Interviewer: How does an antibody hold a surface where acidic side chains sit among aromatic and aliphatic ones? That is the problem posed by this bacterial AraC-type arabinose-binding/dimerisation domain-containing protein.

The target sequence is: MQTASIFQNVTFQDKKPKMDLLLETNGSKEYRLAFAEGQYLKEHTTAASIIVEIVEGNIDFGVNGSKISLTKGMLVTLEPNVPHDLFAITQSIVRLSIHKKD

The starting antibody Fv is: VH: EVKLVESGGGLVQPGGSLRLSCATSGFTISSFNMAWVRQPPGKALEWLAFIRAGEYVVTTDYSASVKGRFTISRDNSQSILYLQMNTLRAEDSATYYCARPITSDSDKDYWGQGTLVTVSA VL: QVLMTQTPLSLPVSLGDQASISCRSSQSLENYRGRYLLEWYLQKPGQSPKLLIYKMSNRESGVPDRFSGSGSGTDFTLKISRVEAEDLGVYYCFQSFQKPKTFGGGTKLEIK

Folding the sequences together gives this model.
Amino acid sequence: MQTASIFQNVTFQDKKPKMDLLLETNGSKEYRLAFAEGQYLKEHTTAASIIVEIVEGNIDFGVNGSKISLTKGMLVTLEPNVPHDLFAITQSIVRLSIHKKD
Amino acid sequence: EVKLVESGGGLVQPGGSLRLSCATSGFTISSFNMAWVRQPPGKALEWLAFIRAGEYVVTTDYSASVKGRFTISRDNSQSILYLQMNTLRAEDSATYYCARPITSDSDKDYWGQGTLVTVSA
Amino acid sequence: QVLMTQTPLSLPVSLGDQASISCRSSQSLENYRGRYLLEWYLQKPGQSPKLLIYKMSNRESGVPDRFSGSGSGTDFTLKISRVEAEDLGVYYCFQSFQKPKTFGGGTKLEIK
């Protein structure tokens, strides 16, 4: 049994959100993204299905030319290779689950 | 409705300490950024300290003029914001305001009415 | 620390005049969404400050249309199209983008 805390040992960096691997299973990698207020993870893709969960804060989530505000407890799924970005309206803690390829 | 009420101001000698309180109501204090701002008599506003929203990951910022001497904190269960002021100087004499500043798409900012601190021998 | 410079320090007007207040920042206030994190506050005599404008140009709810904010680069302007008696007081610009957050020195809007 592996355990991790999404809230312990959180640090922030100046320009980019801080990305830390919390847990890894055979099926997924579970990351924490720590966004200081106003930080931006620029548009990118992931070659796997992902789930994005807002654990604390408020993220302006950009996908398909649209932006949606995500707050505590909201989840979003994306299929592989869908371009997206994240902008932290407030300080935010985000869980990123990346599905491993079969 | 949203209310902010400062207390704890008064006369204090240089080198002394004072703790200001801001009683809040009408919102969950840990869900909003909160700030302390001061204004010496007849002078400009000065931002002092900021505590960010978040129950579990709490961060704070200070102006250079008070960093190391003042500490912002909050009691989430009692809905009170604090400013602990140590090593007070004459230039710290001011009206002290607590505030809930606007965030993106919030409908309003909120300020208390202020509490006066006078640092004098 | 971002320095916020307001001009003029005092702006005497007649009621009904247009008023224009300038604020200059020592650094960019533009976030990654292209918005300037610049706010304008009014403090009337004996009162707490009250927000007028946020994100450079957005009026707070209840603020009259005669108030408008604009800017380019590091230069920001608050305009009052027709000054009314209730508009008198001290105006402050405030940047909330860089740490620590900072106010300008203030501009007193007063009757000639």

Designer: It has to accommodate the charges while covering the nonpolar patches. All structures and binding changes here are computed, reflecting how a model rates each variant's interface, and none is measured. Numbering runs sequentially along each chain; antibody residues carry VH or VL, and other residues are the target's.

At the start, CDR-H2 makes backbone hydrogen bonds to Glu56 and Gln91 and covers Phe7, Val10, Phe12 and Ile93. CDR-L1 meets Tyr40, Phe87 and the acids Asp60 and Asp85.

Interviewer: VL Asn31, in CDR-L1, rests against Phe87. What does Asn31Arg do?

Designer: Predicted affinity is much lower. The model finds no reliable placement for the antibody, so contacts cannot explain it. A long, charged side chain may simply not fit here.

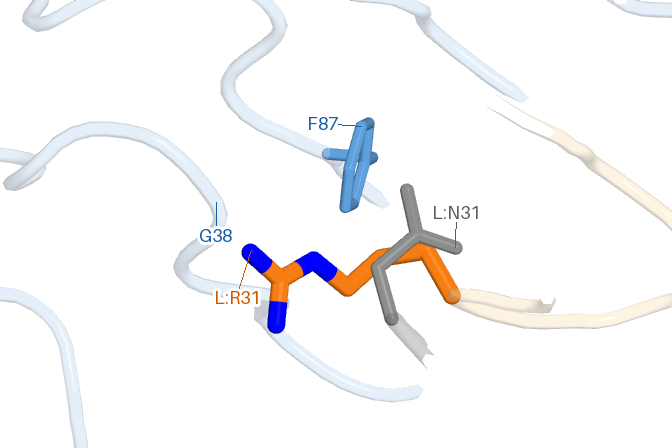
VL Asn31Arg near Gly38 and Phe87, with the old side chain gray, the new one orange and target residues blue. Each close-up shows one of several predicted models, with close polar atoms joined by dashes; a bond that most other predictions lack is treated as absent in the text.

Interviewer: In CDR-H2, VH Gly54 only grazes Glu56. How does Gly54Ser fare?

Designer: It scores far below the starting design, with no dependable pose. Serine is small, so the loop may need a backbone shape that glycine adopts most easily.

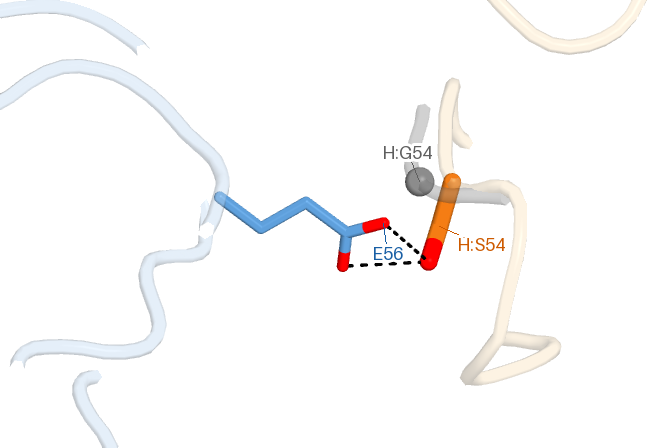
VH Gly54Ser beside Glu56.

Interviewer: Its neighbour VH Ala53 hardly reaches Gln91. What about Ala53Leu?

Designer: That is predicted to boost binding, and it becomes the best design so far. Leucine settles against Thr90 in a target loop, probably burying surface that alanine's methyl group cannot reach.

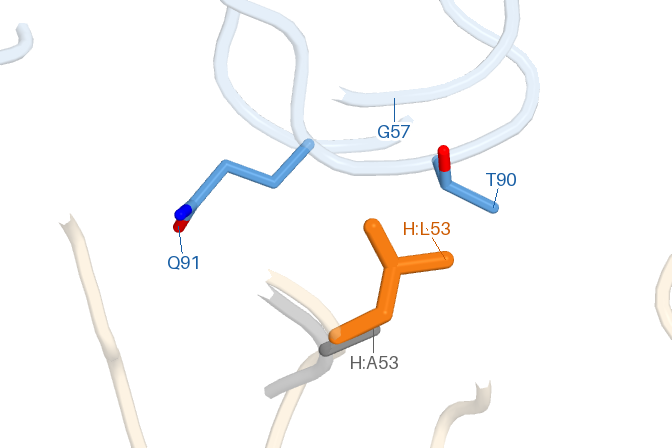
VH Ala53Leu with Gly57, Thr90 and Gln91.

Interviewer: VL Lys101, in CDR-L3, has only marginal contact with Glu37. Does Lys101Arg change anything?

Designer: Predicted binding is improved, so this edit is carried forward too. Arginine forms a salt bridge with Glu37. The charge is unchanged, which suggests that the gain comes from reach and the guanidinium group's fit to a carboxylate.

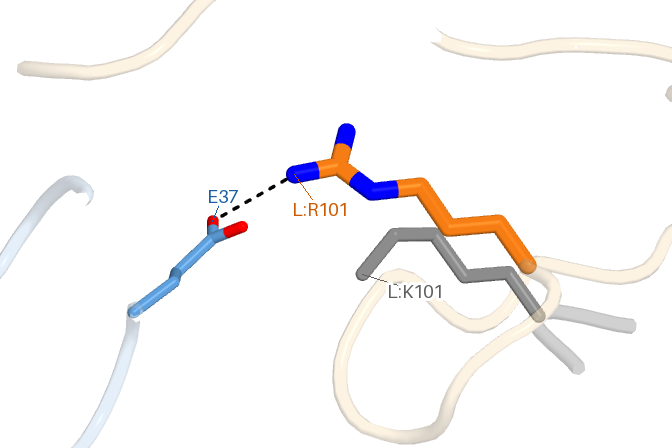
VL Lys101Arg and Glu37.

Interviewer: VL Arg33, in CDR-L1, forms salt bridges with Asp60 and Asp85 and hydrogen-bonds to the Asp60 backbone. It also leans on Phe87 and the like-charged Lys67. What happens with Arg33Val?

Designer: Predicted affinity is lower. Valine touches Tyr40 and Phe87, but the polar bonds vanish, and VL Tyr32 loses Phe87. Pairing with the acids apparently outweighs any repulsion from Lys67.

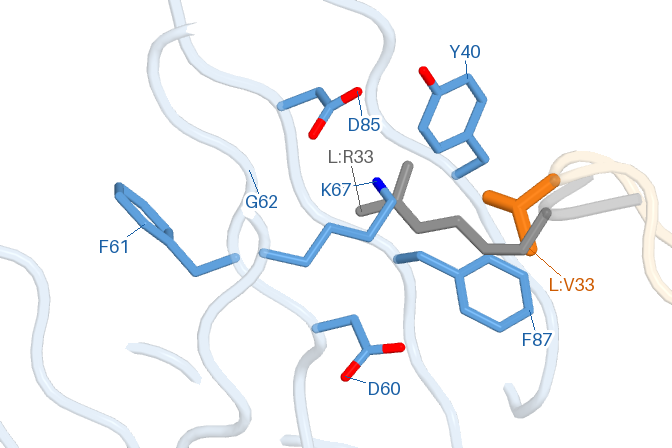
VL Arg33Val among Tyr40, Asp60, Lys67, Asp85 and Phe87.

Interviewer: And Arg33Ser, replacing that same arginine with something small and polar?

Designer: It scores far below the best design so far. Serine hydrogen-bonds to Asp85, but the antibody shifts. Despite new contacts elsewhere, VH Tyr56 loses its backbone bond to Glu56, VH Val57 leaves Ile93, and VL Tyr32 leaves Phe87. The arginine seems to help position the whole Fv, and it stays.

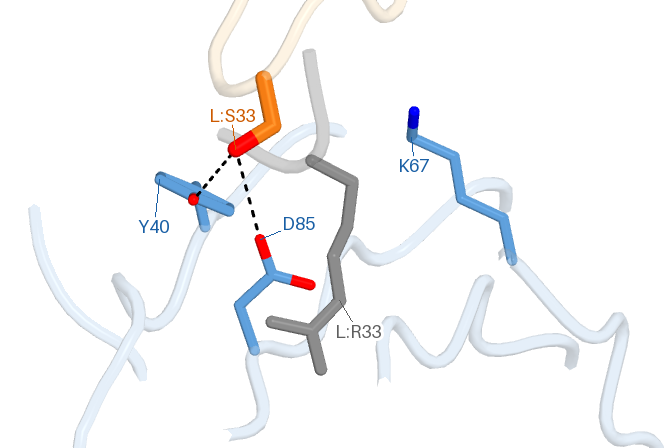
VL Arg33Ser with Tyr40, Lys67 and Asp85, the old binder laid onto the new pose.

Interviewer: VH Val58, in CDR-H2, just brushes Gln91. What comes of Val58Ile?

Designer: Predicted binding is essentially unchanged, and valine is kept. Isoleucine is just as peripheral, so its extra carbon presumably finds nothing to cover.

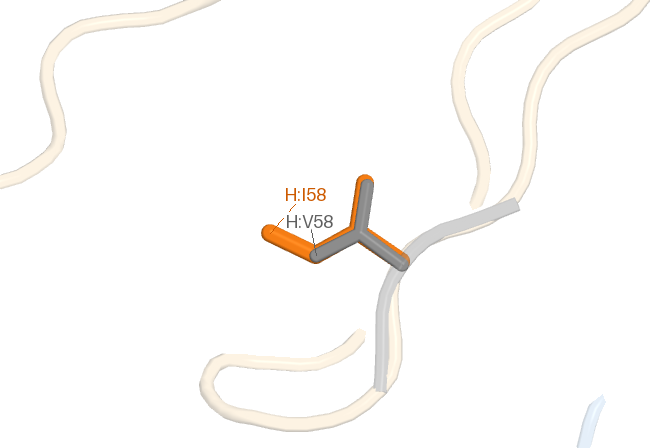
VH Val58Ile, with no target residue close enough to be drawn.

Interviewer: VH Arg52, also in CDR-H2, makes a salt bridge with Glu37 and lies against Gln91. How does Arg52Lys compare?

Designer: The edit is predicted to diminish binding sharply. Lysine scarcely reaches either residue, and VH Thr59 stops packing against Gln91. Positive charge alone is evidently not enough.

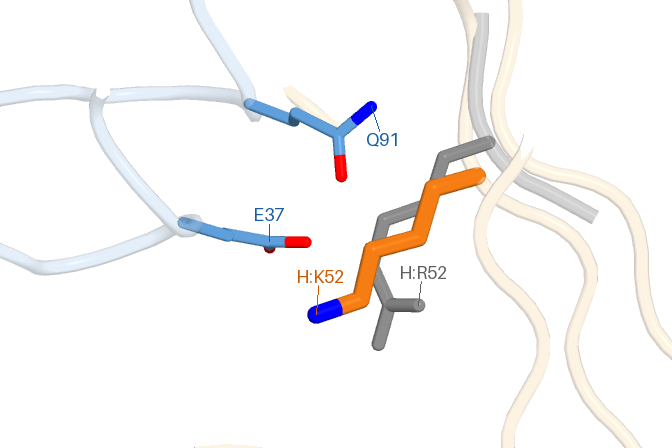
VH Arg52Lys with Glu37 and Gln91.

Interviewer: VH Leu53 now sits against Thr90. What is the effect of Leu53Glu?

Designer: Predicted affinity is far lower, and no trustworthy pose emerges. My inference is that a carboxylate suits neither this packing role nor a site already carrying Glu37 and Glu56.

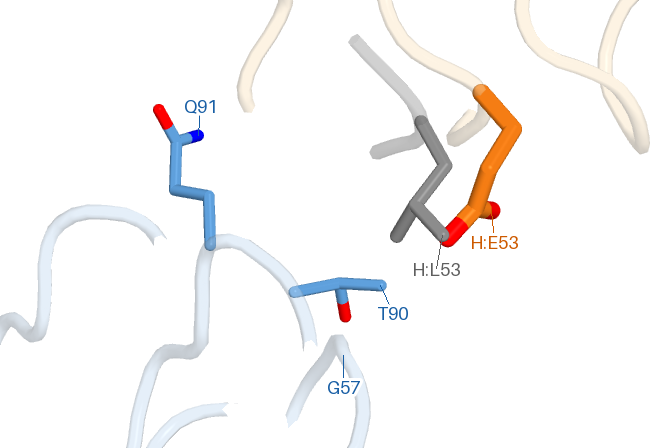
VH Leu53Glu with Gly57, Thr90 and Gln91.

Interviewer: Back at VH Gly54, with its light touch on Glu56, what does Gly54Tyr give?

Designer: A variant that scores far below the best design so far. The model cannot place it confidently. The ring might crowd the target, but since serine also fares badly, bulk is unlikely to be the whole explanation.

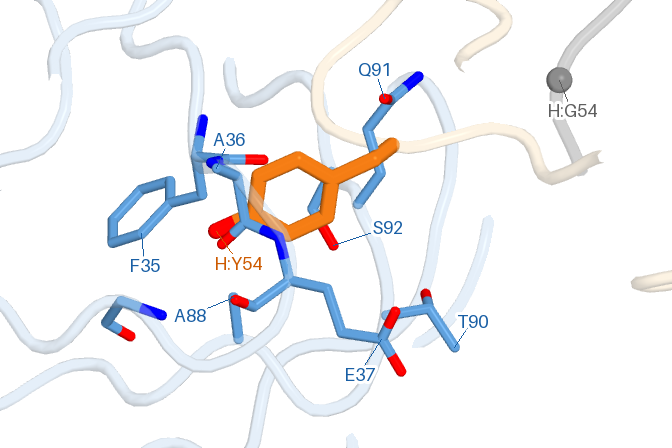
VH Gly54Tyr laid onto the earlier design's pose, near residues including Phe35, Glu37, Thr90 and Gln91.

Interviewer: VL Arg101 holds its salt bridge with Glu37. What about Arg101Pro?

Designer: Predicted binding is greatly reduced. Proline makes no stable contact with the target. VH Asn33 gains a hydrogen bond to Glu37, but VH Tyr56 loses its bond to Glu56, VH Val57 loses Ile93, and VL Arg33 loses Phe87. Both the missing salt bridge and proline's constraint on the loop could contribute.

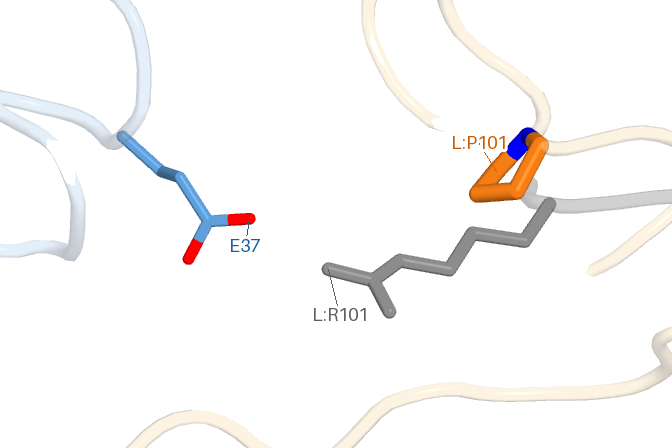
VL Arg101Pro and Glu37.

Interviewer: VH Tyr56, in CDR-H2, contacts Phe7 and bonds through its backbone to Glu56. How does Tyr56His do?

Designer: It scores about level with the best design so far, so tyrosine remains. Histidine keeps both interactions and also packs against Glu56. A smaller ring seems sufficient, and the backbone bond needs no particular side-chain group.

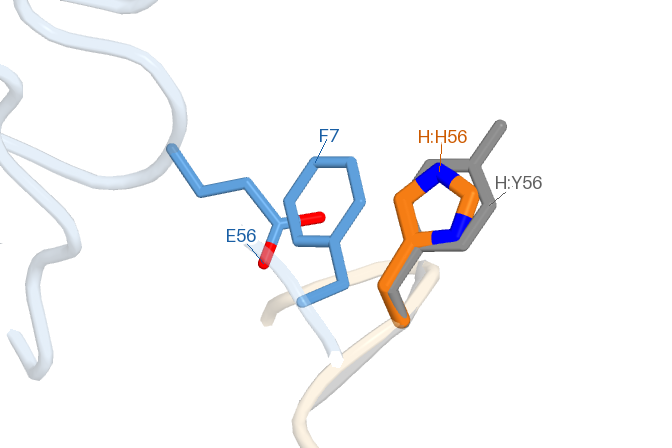
VH Tyr56His with Phe7 and Glu56.

Interviewer: Returning to VL Asn31, against Phe87, what does Asn31Tyr do?

Designer: Predicted affinity is much lower. Tyrosine hydrogen-bonds to Asp60 and contacts Asp60, Phe87 and Ile89, but the pose moves. VH Glu55 and VH Tyr56 lose their backbone bonds to Glu56, and VH Val57 leaves Ile93. The new contacts seem to come at the expense of CDR-H2's alignment.

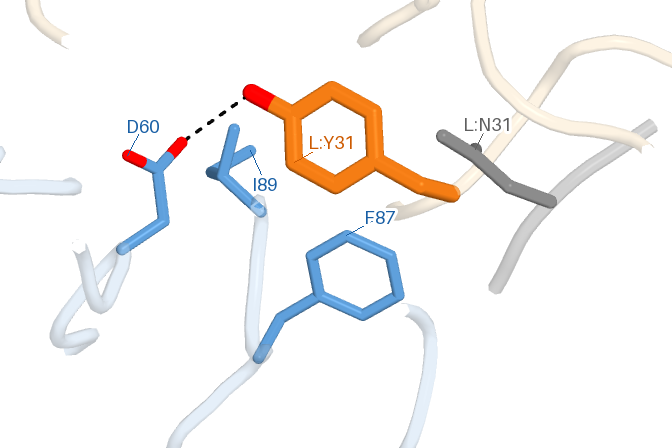
VL Asn31Tyr with Asp60, Phe87 and Ile89.

Interviewer: VH Gly54 skims the acidic Glu56. What is predicted for Gly54Arg?

Designer: Binding is predicted to be strongly reduced, again without a credible pose. Small, aromatic and charged replacements all fare badly, which points to a need for glycine's flexibility or its lack of a side chain.

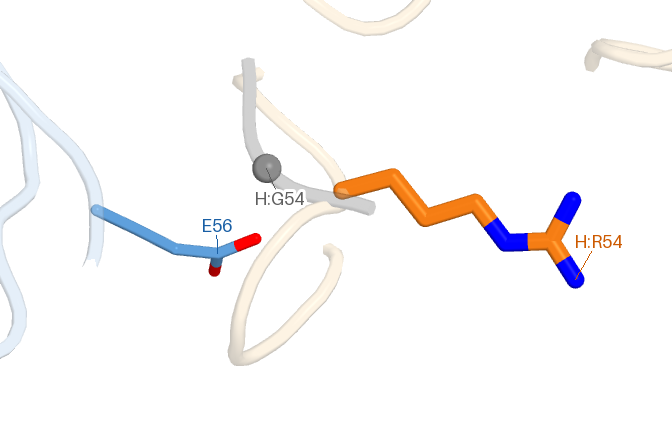
VH Gly54Arg near Glu56, laid onto the earlier design's pose.

Interviewer: VH Arg52 still pairs with Glu37 and rests on Gln91. What happens with Arg52His?

Designer: Predicted binding is improved, and the edit is kept. Histidine packs against Glu37 and Gln91 without a salt bridge. VH Thr59 loses its packing on Gln91, as it does with lysine, so that loss cannot explain their difference. Perhaps a flat group, imidazole or guanidinium, fits here better than lysine's chain, and VL Arg101 already supplies Glu37 with a countercharge. The contacts do not settle why histidine scores above arginine.

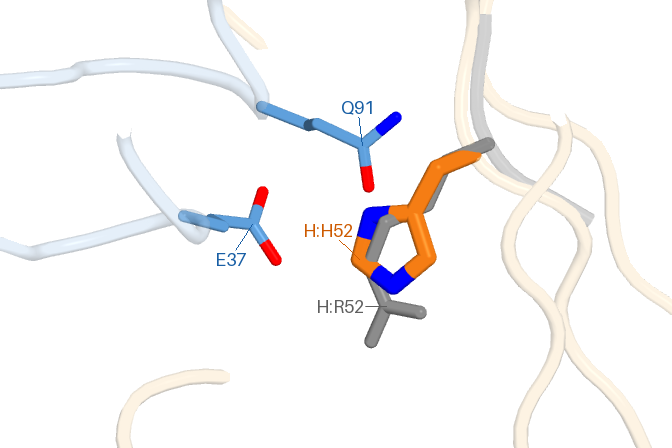
VH Arg52His with Glu37 and Gln91.

Interviewer: Which design comes out best overall?

Designer: The one combining VH Arg52His/Ala53Leu with VL Lys101Arg. It scores far above the start, and its interface is confidently predicted.

Its sequence is: VH: EVKLVESGGGLVQPGGSLRLSCATSGFTISSFNMAWVRQPPGKALEWLAFIHLGEYVVTTDYSASVKGRFTISRDNSQSILYLQMNTLRAEDSATYYCARPITSDSDKDYWGQGTLVTVSA VL: QVLMTQTPLSLPVSLGDQASISCRSSQSLENYRGRYLLEWYLQKPGQSPKLLIYKMSNRESGVPDRFSGSGSGTDFTLKISRVEAEDLGVYYCFQSFQKPRTFGGGTKLEIK

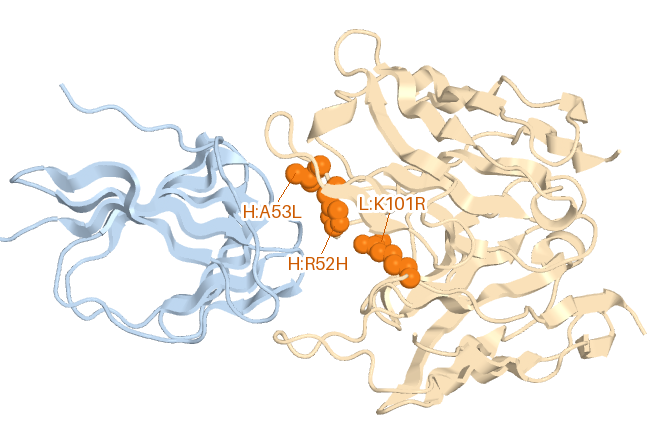
The whole final complex, with the target pale blue, the binder pale orange and the side chains that differ from the start as orange spheres.

Interviewer: So what does this target want from a binder?

Designer: The predictions favor arginines at the acids: VL Arg33 for Asp60 and Asp85, and VL Arg101 for Glu37. In CDR-H2 they favor histidine at VH 52 against Glu37 and Gln91, leucine at VH 53 against Thr90, and glycine at VH 54. Either tyrosine or histidine serves at VH 56, beside Phe7.

The modelled interface also rests on positions never varied. VH Val57 covers Val10, Phe12 and Ile93, VH Thr59 hydrogen-bonds to Gln91, VH Thr103 meets Thr90, and VL Tyr32 lies against Tyr40 and Phe87.

The predictions argue against bulky replacements for VL Asn31, an acid at VH 53, lysine at VH 52, any side chain at VH 54, and giving up either VL arginine. They favor added contacts that leave CDR-H2's backbone bonds to Glu56 and Gln91 in place.